Interface substitutions in a minibinder against N-acetyltransferase GCN5

Target, N-acetyltransferase GCN5: MERGLRVEQATTAGLTELADVAARTFPLACPPSVGPDDVAAFITENLSRDRFADYLADPARIVLTAVDDGRILGYAMMIRGVPDDPDVAAAVPDRPAVELSKMYVLPDSHGAGVAAALMAAVVQNAATLGAACVWLGVNQRNARAQRFYAKHGFTITGTKTFRLGGHIEADYVLVRPA

Starting minibinder, 69 residues: MARITPDEFLEILQRIAEDDDDDDDDDDLEALEDRLEENYGIDMEELAENYDPEEFDEFQRAIWFFFQF

Predicted structure:
Amino acid sequence: MERGLRVEQATTAGLTELADVAARTFPLACPPSVGPDDVAAFITENLSRDRFADYLADPARIVLTAVDDGRILGYAMMIRGVPDDPDVAAAVPDRPAVELSKMYVLPDSHGAGVAAALMAAVVQNAATLGAACVWLGVNQRNARAQRFYAKHGFTITGTKTFRLGGHIEADYVLVRPA
Amino acid sequence: MARITPDEFLEILQRIAEDDDDDDDDDDLEALEDRLEENYGIDMEELAENYDPEEFDEFQRAIWFFFQF
């Protein structure tokens, strides 16, 4: 039943579950070359319950959760703006811009339409915010994600790097109109 | 099943992603495992049985990277 899966803005009532989902999904998104100590450090510093409470309180951020039968199956984070990175600024000229900073789906929920539902909500929320575009970075080695974003209207407009522990990852910067 | 490395396995996953002409994002782990077996002769249970736990963990992490956004 498609009515069972809903995408909602996260609330403080769900913070513990949201942080757990983030801790369970982030390691799965790391390429095999990233060491476990670097993964654990990132989780501790960025994906704790307290950090998610800060994210929910930040007026520049929107956290969306995909919920079915009272359980969070995945989440996305949107951040207004473009960071102070010249590669990203050059790749994202249109303003106002909104970053799709995170999109994660629990492994048991792949194939259930969760990512598509999150993406639809991201696009809807970007339009409600009056954004001109949505942008994101995706690992250059992740062809499947690149095809997913292309199906949702994104095109490659540049490149950037992402630092995870002692490793530098190369991303494409993707942009779509809002 | 012929012996493979985690790097070779990741390359196979990328080829599956590049050759996929689907227009949906409903693929799940079972569908990927079926394609691995049918198209490449790779059986995840045999990987679990014939490789040490650290190598098998690398195969599993490659699969989860394949599903990320």
């Amino acid at each position: 039943m498609e009515r069972g899966l809903r995408v909602e803005q996260a609330t403080t009532a769900g913070l513990t579950e949201l942080a757990d989902v983030a801790a369970r999904t982030f390691p799965l998104a790391c390429p095999p070359s990233v060491g476990p100590d670097d993964v654990a450090a990132f989780i501790t510093e960025n994906l704790s319950r307290d950090r998610f409470a800060d994210y929910l309180a930040d007026p520049a951020r929107i956290v969306l959760t995909a919920v079915d039968d009272g359980r969070i199956l995945g989440y996305a984070m949107m951040i207004r703006g473009v960071p102070d990175d010249p590669d990203v600024a050059a790749a994202v000229p249109d303003r106002p811009a909104v970053e799709l900073s995170k999109m994660y789906v629990l492994p048991d929920s792949h194939g259930a339409g969760v990512a598509a539902a999150l993406m639809a909500a991201v696009v809807q929320n970007a339009a409600t915010l009056g954004a001109a575009c949505v942008w994101l970075g995706v690992n250059q080695r992740n062809a499947r994600a690149q095809r997913f974003y292309a199906k949702h209207g994104f095109t490659i407009t540049g490149t950037k790097t992402f630092r995870l522990g002692g490793h530098i990852e190369a991303d494409y910067v993707l942009v779509r109109p809002a | 099943m012929a012996r493979i490395t985690p790097d070779e396995f990741l390359e196979i996953l990328q080829r599956i992603a590049e050759d996929d002409d689907d227009d949906d994002d409903d693929d799940d782990l079972e569908a990927l495992e079926d394609r691995l077996e049918e198209n490449y002769g790779i059986d995840m249970e045999e990987l679990a049985e014939n490789y040490d736990p650290e190598e098998f963990d690398e195969f599993q992490r490659a699969i989860w990277f394949f599903f990320q956004f």

The binder's C-terminal segment lay across the site, with W64 against target L28, P107 and H110, F65 against target P31, N139 and N142, and F69 in a hydrophobic patch of target M103, V105, A115 and F148. Its first helix met target R141, A143, R144 and R147, while an aspartate-rich loop reached target G111 and F148. All structures and effects on binding were computed, not measured. Each variant was built on and compared with the best design so far, termed the reference.

(1) L10H+F69Y greatly improved predicted binding and became the reference. In the first helix, L10 had made no stable contact, whereas H10 lay against target R141 and hydrogen-bonded to it. The terminal Y69 kept the hydrophobic contacts of phenylalanine and added a hydrogen bond to target R144. Both side chains offered a polar aromatic group to an arginine, but their contributions could not be separated.

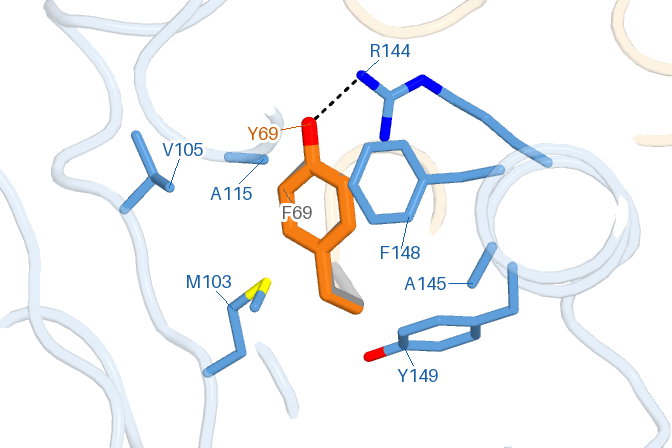
Binder F69Y, with the old side chain in gray, the new one in orange and target residues, including M103, V105, R144 and F148, in blue. Each close-up shows one of several predicted models, with close polar atoms joined by dashes; only those that persist from model to model count as bonds in the text.

(2) F65W was computed to be strongly unfavorable. In the fourth helix, F65 had rested against target N139, R141 and N142, with a backbone hydrogen bond to N142. Tryptophan retained only N139, and binder H10 and E18 stopped packing against target R141 and A143. The larger indole probably fitted this polar surface poorly.

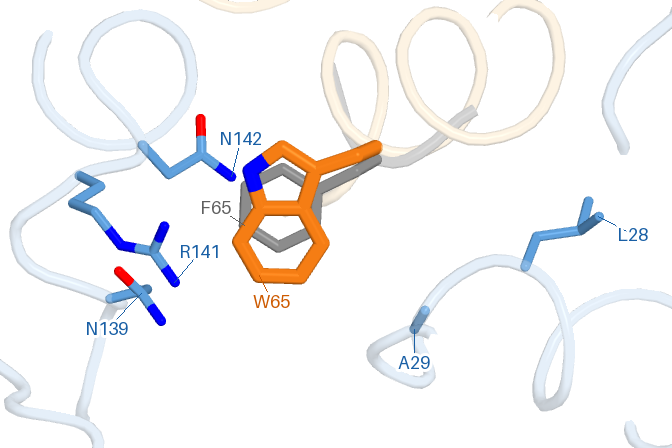
Binder F65W beside target L28, A29, N139, R141 and N142.

(3) D28M was expected to give a much weaker binder. This loop aspartate had only grazed target H110 and G111, while methionine settled against target R144 and the binder shifted. Contacts formed with target P32 and H167, but binder W64 left target L28 and binder F66 left target R144. Methionine may have competed with the fourth helix for that arginine.

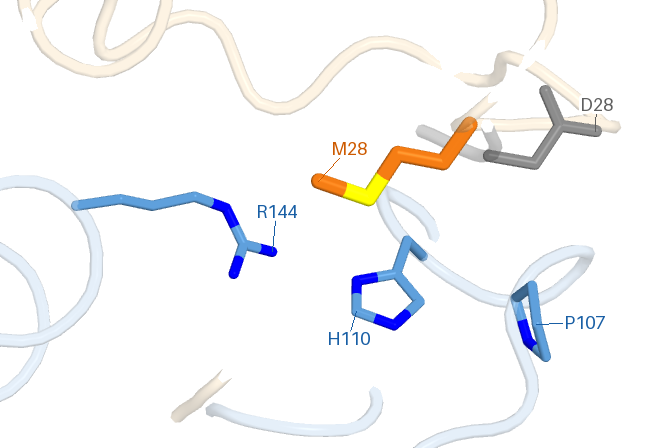
Binder D28M near target P107, H110 and R144, with the old binder superimposed on the new pose.

(4) H10F+A17F+Y69F left predicted binding about unchanged and was not carried forward. F10 lost the hydrogen bond to target R141 but packed against it and target P32. F17 kept target R144 and R147 while losing A143, and F69 stayed in the hydrophobic patch without bonding to target R144. The lost hydrogen bonds were apparently either dispensable or offset by new packing.

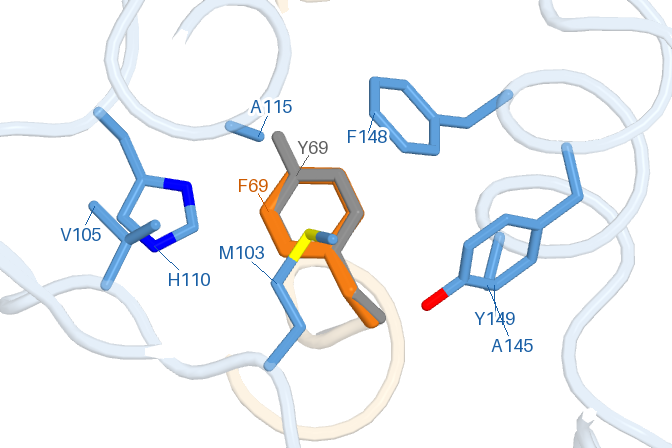
Binder Y69F among target residues including M103, V105, A115 and F148.

(5) R61P+F65W was predicted to be very harmful. In the reference, R61 lay against target P32 and F65 against target N139, R141 and N142, but the variant could not be placed reliably on the target. Proline may have distorted the fourth helix, although F65W had already been very unfavorable alone.

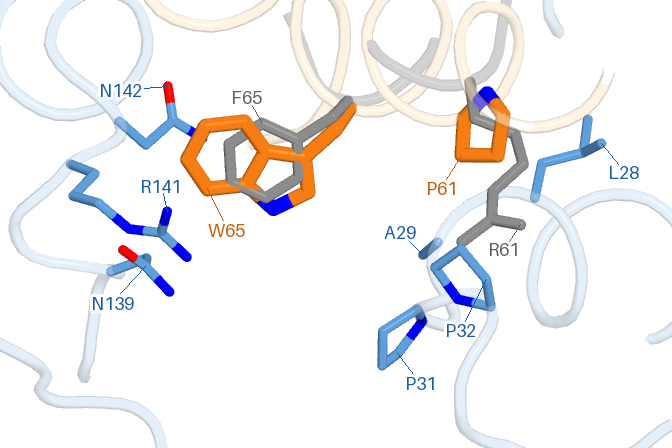
Binder R61P+F65W with target residues including P32, N139, R141 and N142.

(6) D24M reduced predicted binding. The loop aspartate had no lasting target contact, and methionine gained only a backbone hydrogen bond to target R144, while binder F65 lost its backbone bond to target N142. The substitution thus removed a negative charge near a basic surface without finding hydrophobic packing, which may explain the cost.

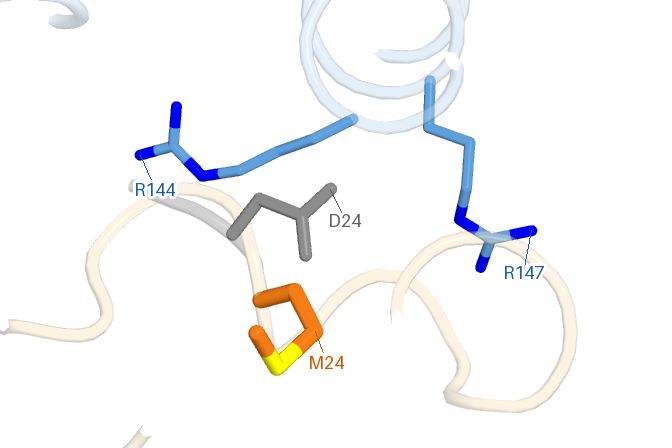
Binder D24M near target R144 and R147.

(7) E11R was expected to hurt. In the first helix, E11 had brushed target R141, whereas arginine found no stable partner. Binder Q14 and E18 lost interactions with target A143, and binder F65 lost its bond to target N142. Repulsion between the new arginine and target R141 was a plausible cause.

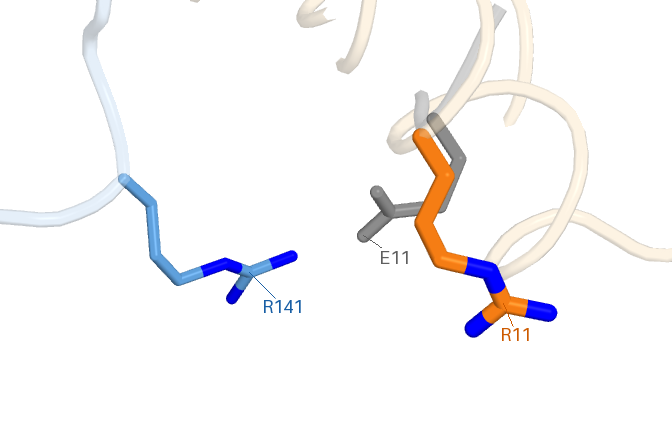
Binder E11R near target R141.

(8) Q14N was predicted to be harmless but brought no clear gain, so Q14 was kept. The shorter amide moved its hydrogen bond from the backbone of target A143 to that of R141 and packed against A143, while binder H10 lost a hydrogen bond to target R141. These exchanges along the first helix appeared to balance.

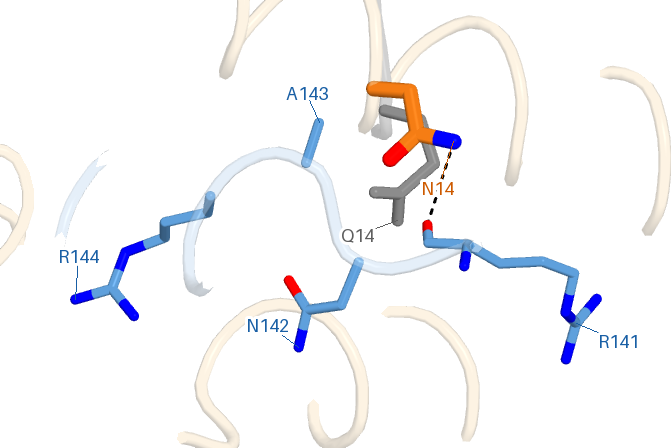
Binder Q14N beside target R141, N142, A143 and R144.

(9) D7E was computed to be favorable and entered the reference. Aspartate at this first-helix position had made no consistent contact, but glutamate formed a salt bridge with target R141. With the charge conserved, the extra methylene group most likely supplied the necessary reach.

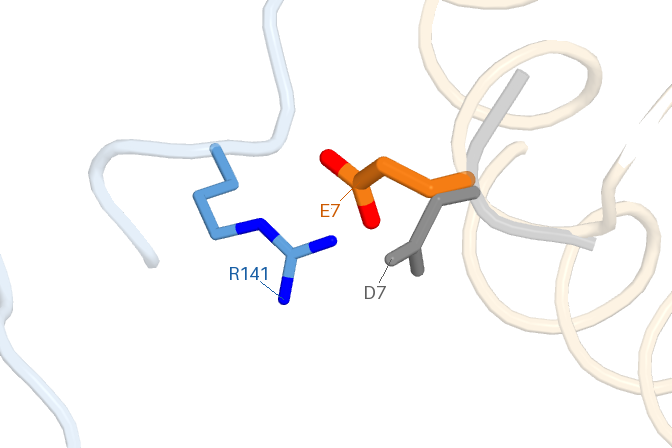
Binder D7E with target R141.

(10) D20H+F67H sharply reduced predicted binding. In the loop, H20 turned a marginal contact with target R147 into a backbone hydrogen bond, and in the fourth helix H67 kept the contacts of phenylalanine with target H110 and R144. A salt bridge from binder D25 to target K151 gave way to one from binder D27 to target R144. These changes did not explain so large a loss, and neither substitution was tested alone.

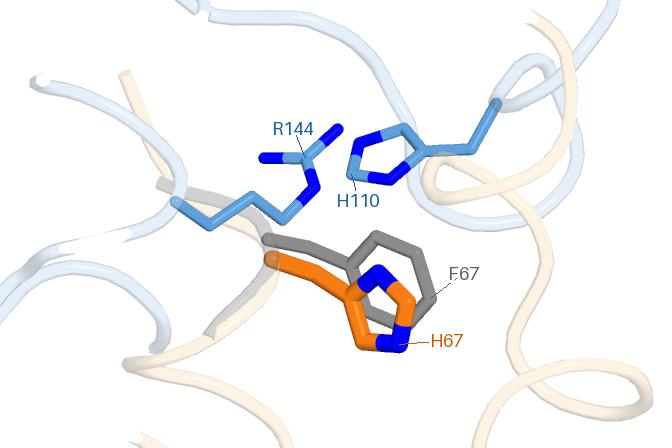
Binder F67H beside target H110 and R144.

(11) D25L was predicted to be harmful. This loop aspartate had formed a salt bridge with target K151, packed against F148 and made a backbone hydrogen bond to R144, whereas leucine merely skimmed that arginine. Binder D23 and D26 took over the pairing with target K151, but binder Y69 lost its bond to target R144. The rearranged loop seemed to compensate only in part.

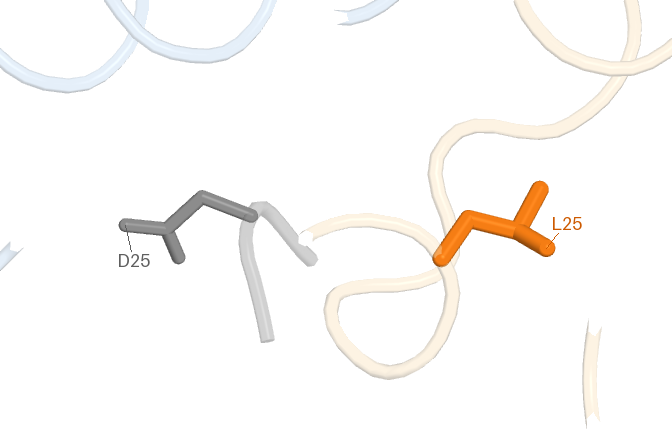
Binder D25L, with the old binder overlaid on the new pose and no target residue near enough to be drawn.

(12) F66M was expected to yield a weaker binder. Methionine still lay against target R144, but binder F67 and Y69 lost their hydrogen bonds to it, and binder D25 lost its salt bridge with target K151. A flat ring on the fourth helix may have positioned the arginine for its other partners better than a flexible chain did.

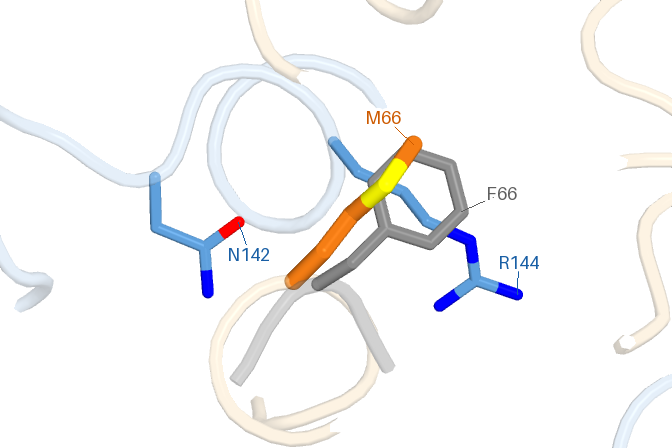
Binder F66M beside target N142 and R144.

(13) D25L+D27I+A62V was predicted to be helpful and became the reference. L25 gave up target K151 and F148, but kept the backbone bond to target R144 and packed against R147. I27 remained at the fringe of target H110 and G111, and position 62 still had no stable contact. Binder F66 gained a backbone bond to target R144, and binder Y69 gained packing against it. Because D25L alone had been unfavorable, one or both accompanying substitutions presumably made the difference, perhaps by altering the binder's local conformation.

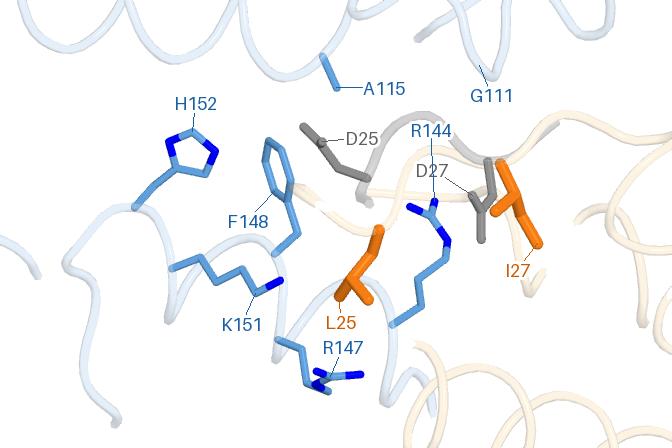
Binder D25L+D27I with target residues including G111, R144, R147, F148 and K151.

(14) E18K+Q68M was computed to be unfavorable. K18 packed against target A143 as glutamate had, although binder Q14 ceased to do so. Near the C terminus, M68 added contacts with target L28 and Y104 but lost a backbone hydrogen bond to R144. That loss, or the positive charge introduced near the target's arginines, may have outweighed the added packing.

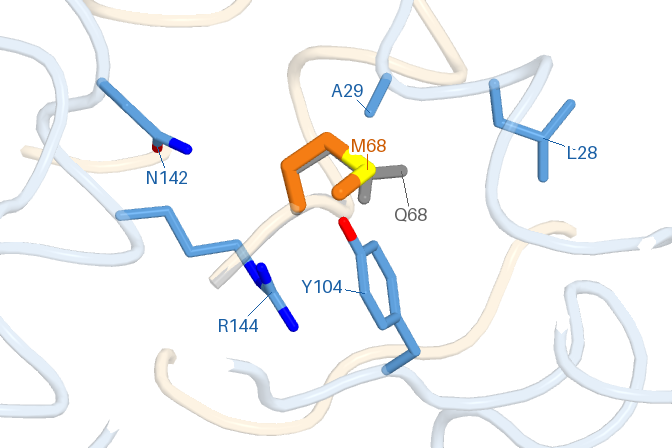
Binder Q68M among target L28, A29, Y104, N142 and R144.

(15) With W64L, predicted binding was reduced. Tryptophan had spanned target L28 and P107 from the fourth helix, whereas leucine reached only L28. The broad indole was probably needed to cover both nonpolar residues, and a new contact between binder L25 and target F148 did not make up the loss.

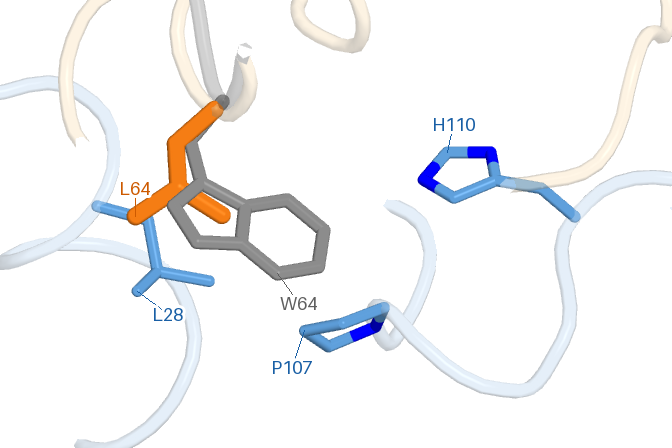
Binder W64L beside target L28, P107 and H110.

(16) D20G was expected to help and was carried into the reference. Glycine preserved the backbone hydrogen bond to target R147, which needed no side chain, and binder L25 gained packing against target K151. Greater backbone freedom may have let the loop settle along this target helix.

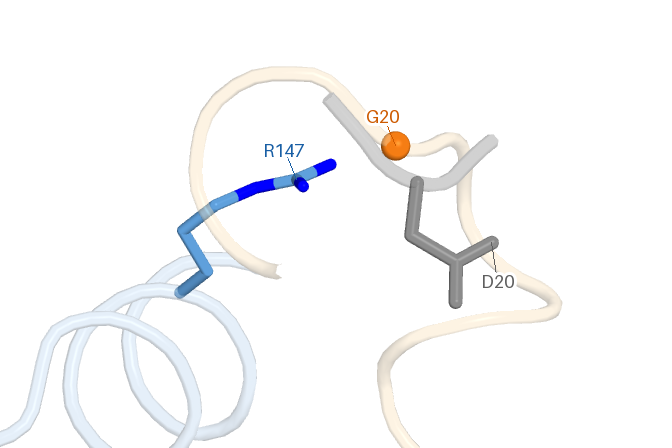
Binder D20G next to target R147.

(17) H10D+F65W was computed to be highly unfavorable. H10 had hydrogen-bonded to and packed against target R141, but aspartate scarcely reached it despite its complementary charge. W65 contacted target A29 and N139 while losing R141 and N142. The salt bridge from binder E7 to target R141 and the contact of binder R61 with target P32 also disappeared. Since F65W had been very unfavorable alone, the share due to H10D remained uncertain.

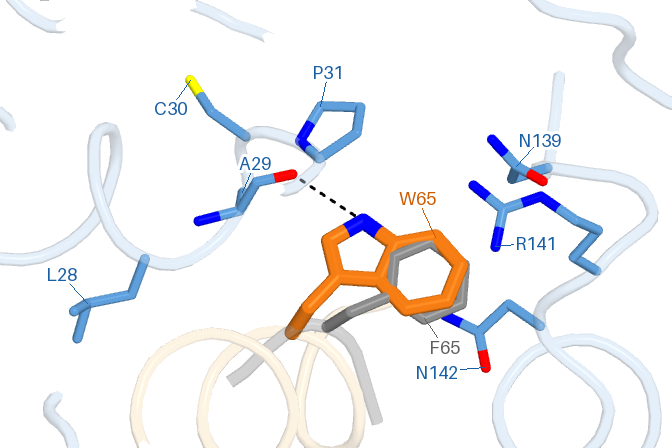
Binder F65W with target residues including A29, N139, R141 and N142.

The best design was variant 16, which carried D7E+L10H+D20G+D25L+D27I+A62V+F69Y. Its interface was modelled with confidence, and it was expected to be a much stronger binder than the starting design.

Final sequence: MARITPEEFHEILQRIAEDGDDDDLDIDLEALEDRLEENYGIDMEELAENYDPEEFDEFQRVIWFFFQY

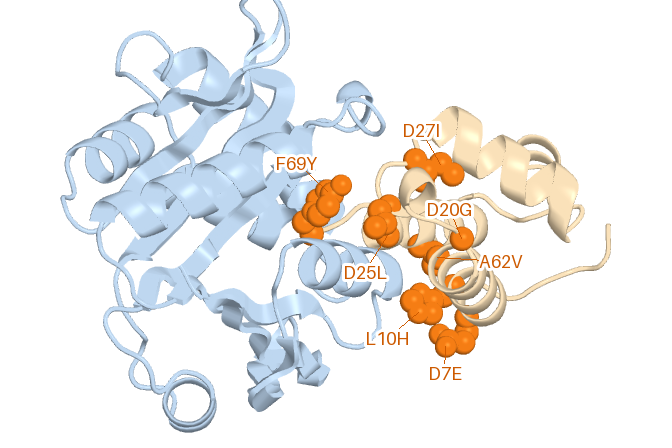
The final complex, with the target in pale blue, the binder in pale orange and side chains that differ from the start as orange spheres.

The predictions favored an interface carried by an aromatic C-terminal segment: the broad ring of W64 across target L28 and P107, phenylalanine rather than tryptophan at position 65 against target N139, R141 and N142, and F66 against target R144. Binder position 69 suited an aromatic ring in the patch of target M103, V105, A115 and F148, where tyrosine added a hydrogen bond of unresolved value. Binder F67 and Q68 supplied backbone bonds to target R144, although their replacements were tested only in combinations.

In the first helix, the predictions favored side chains able to reach target R141, namely glutamate at position 7 and, less certainly, histidine or phenylalanine at position 10. Either amide served at position 14. In the loop they favored glycine at position 20, and leucine at position 25 when accompanied by I27 and V62. They weighed against extra bulk at binder position 65, smaller nonaromatic residues at 64 and 66, a positive charge at 11, and isolated hydrophobic replacements of the loop aspartates at 24, 25 and 28.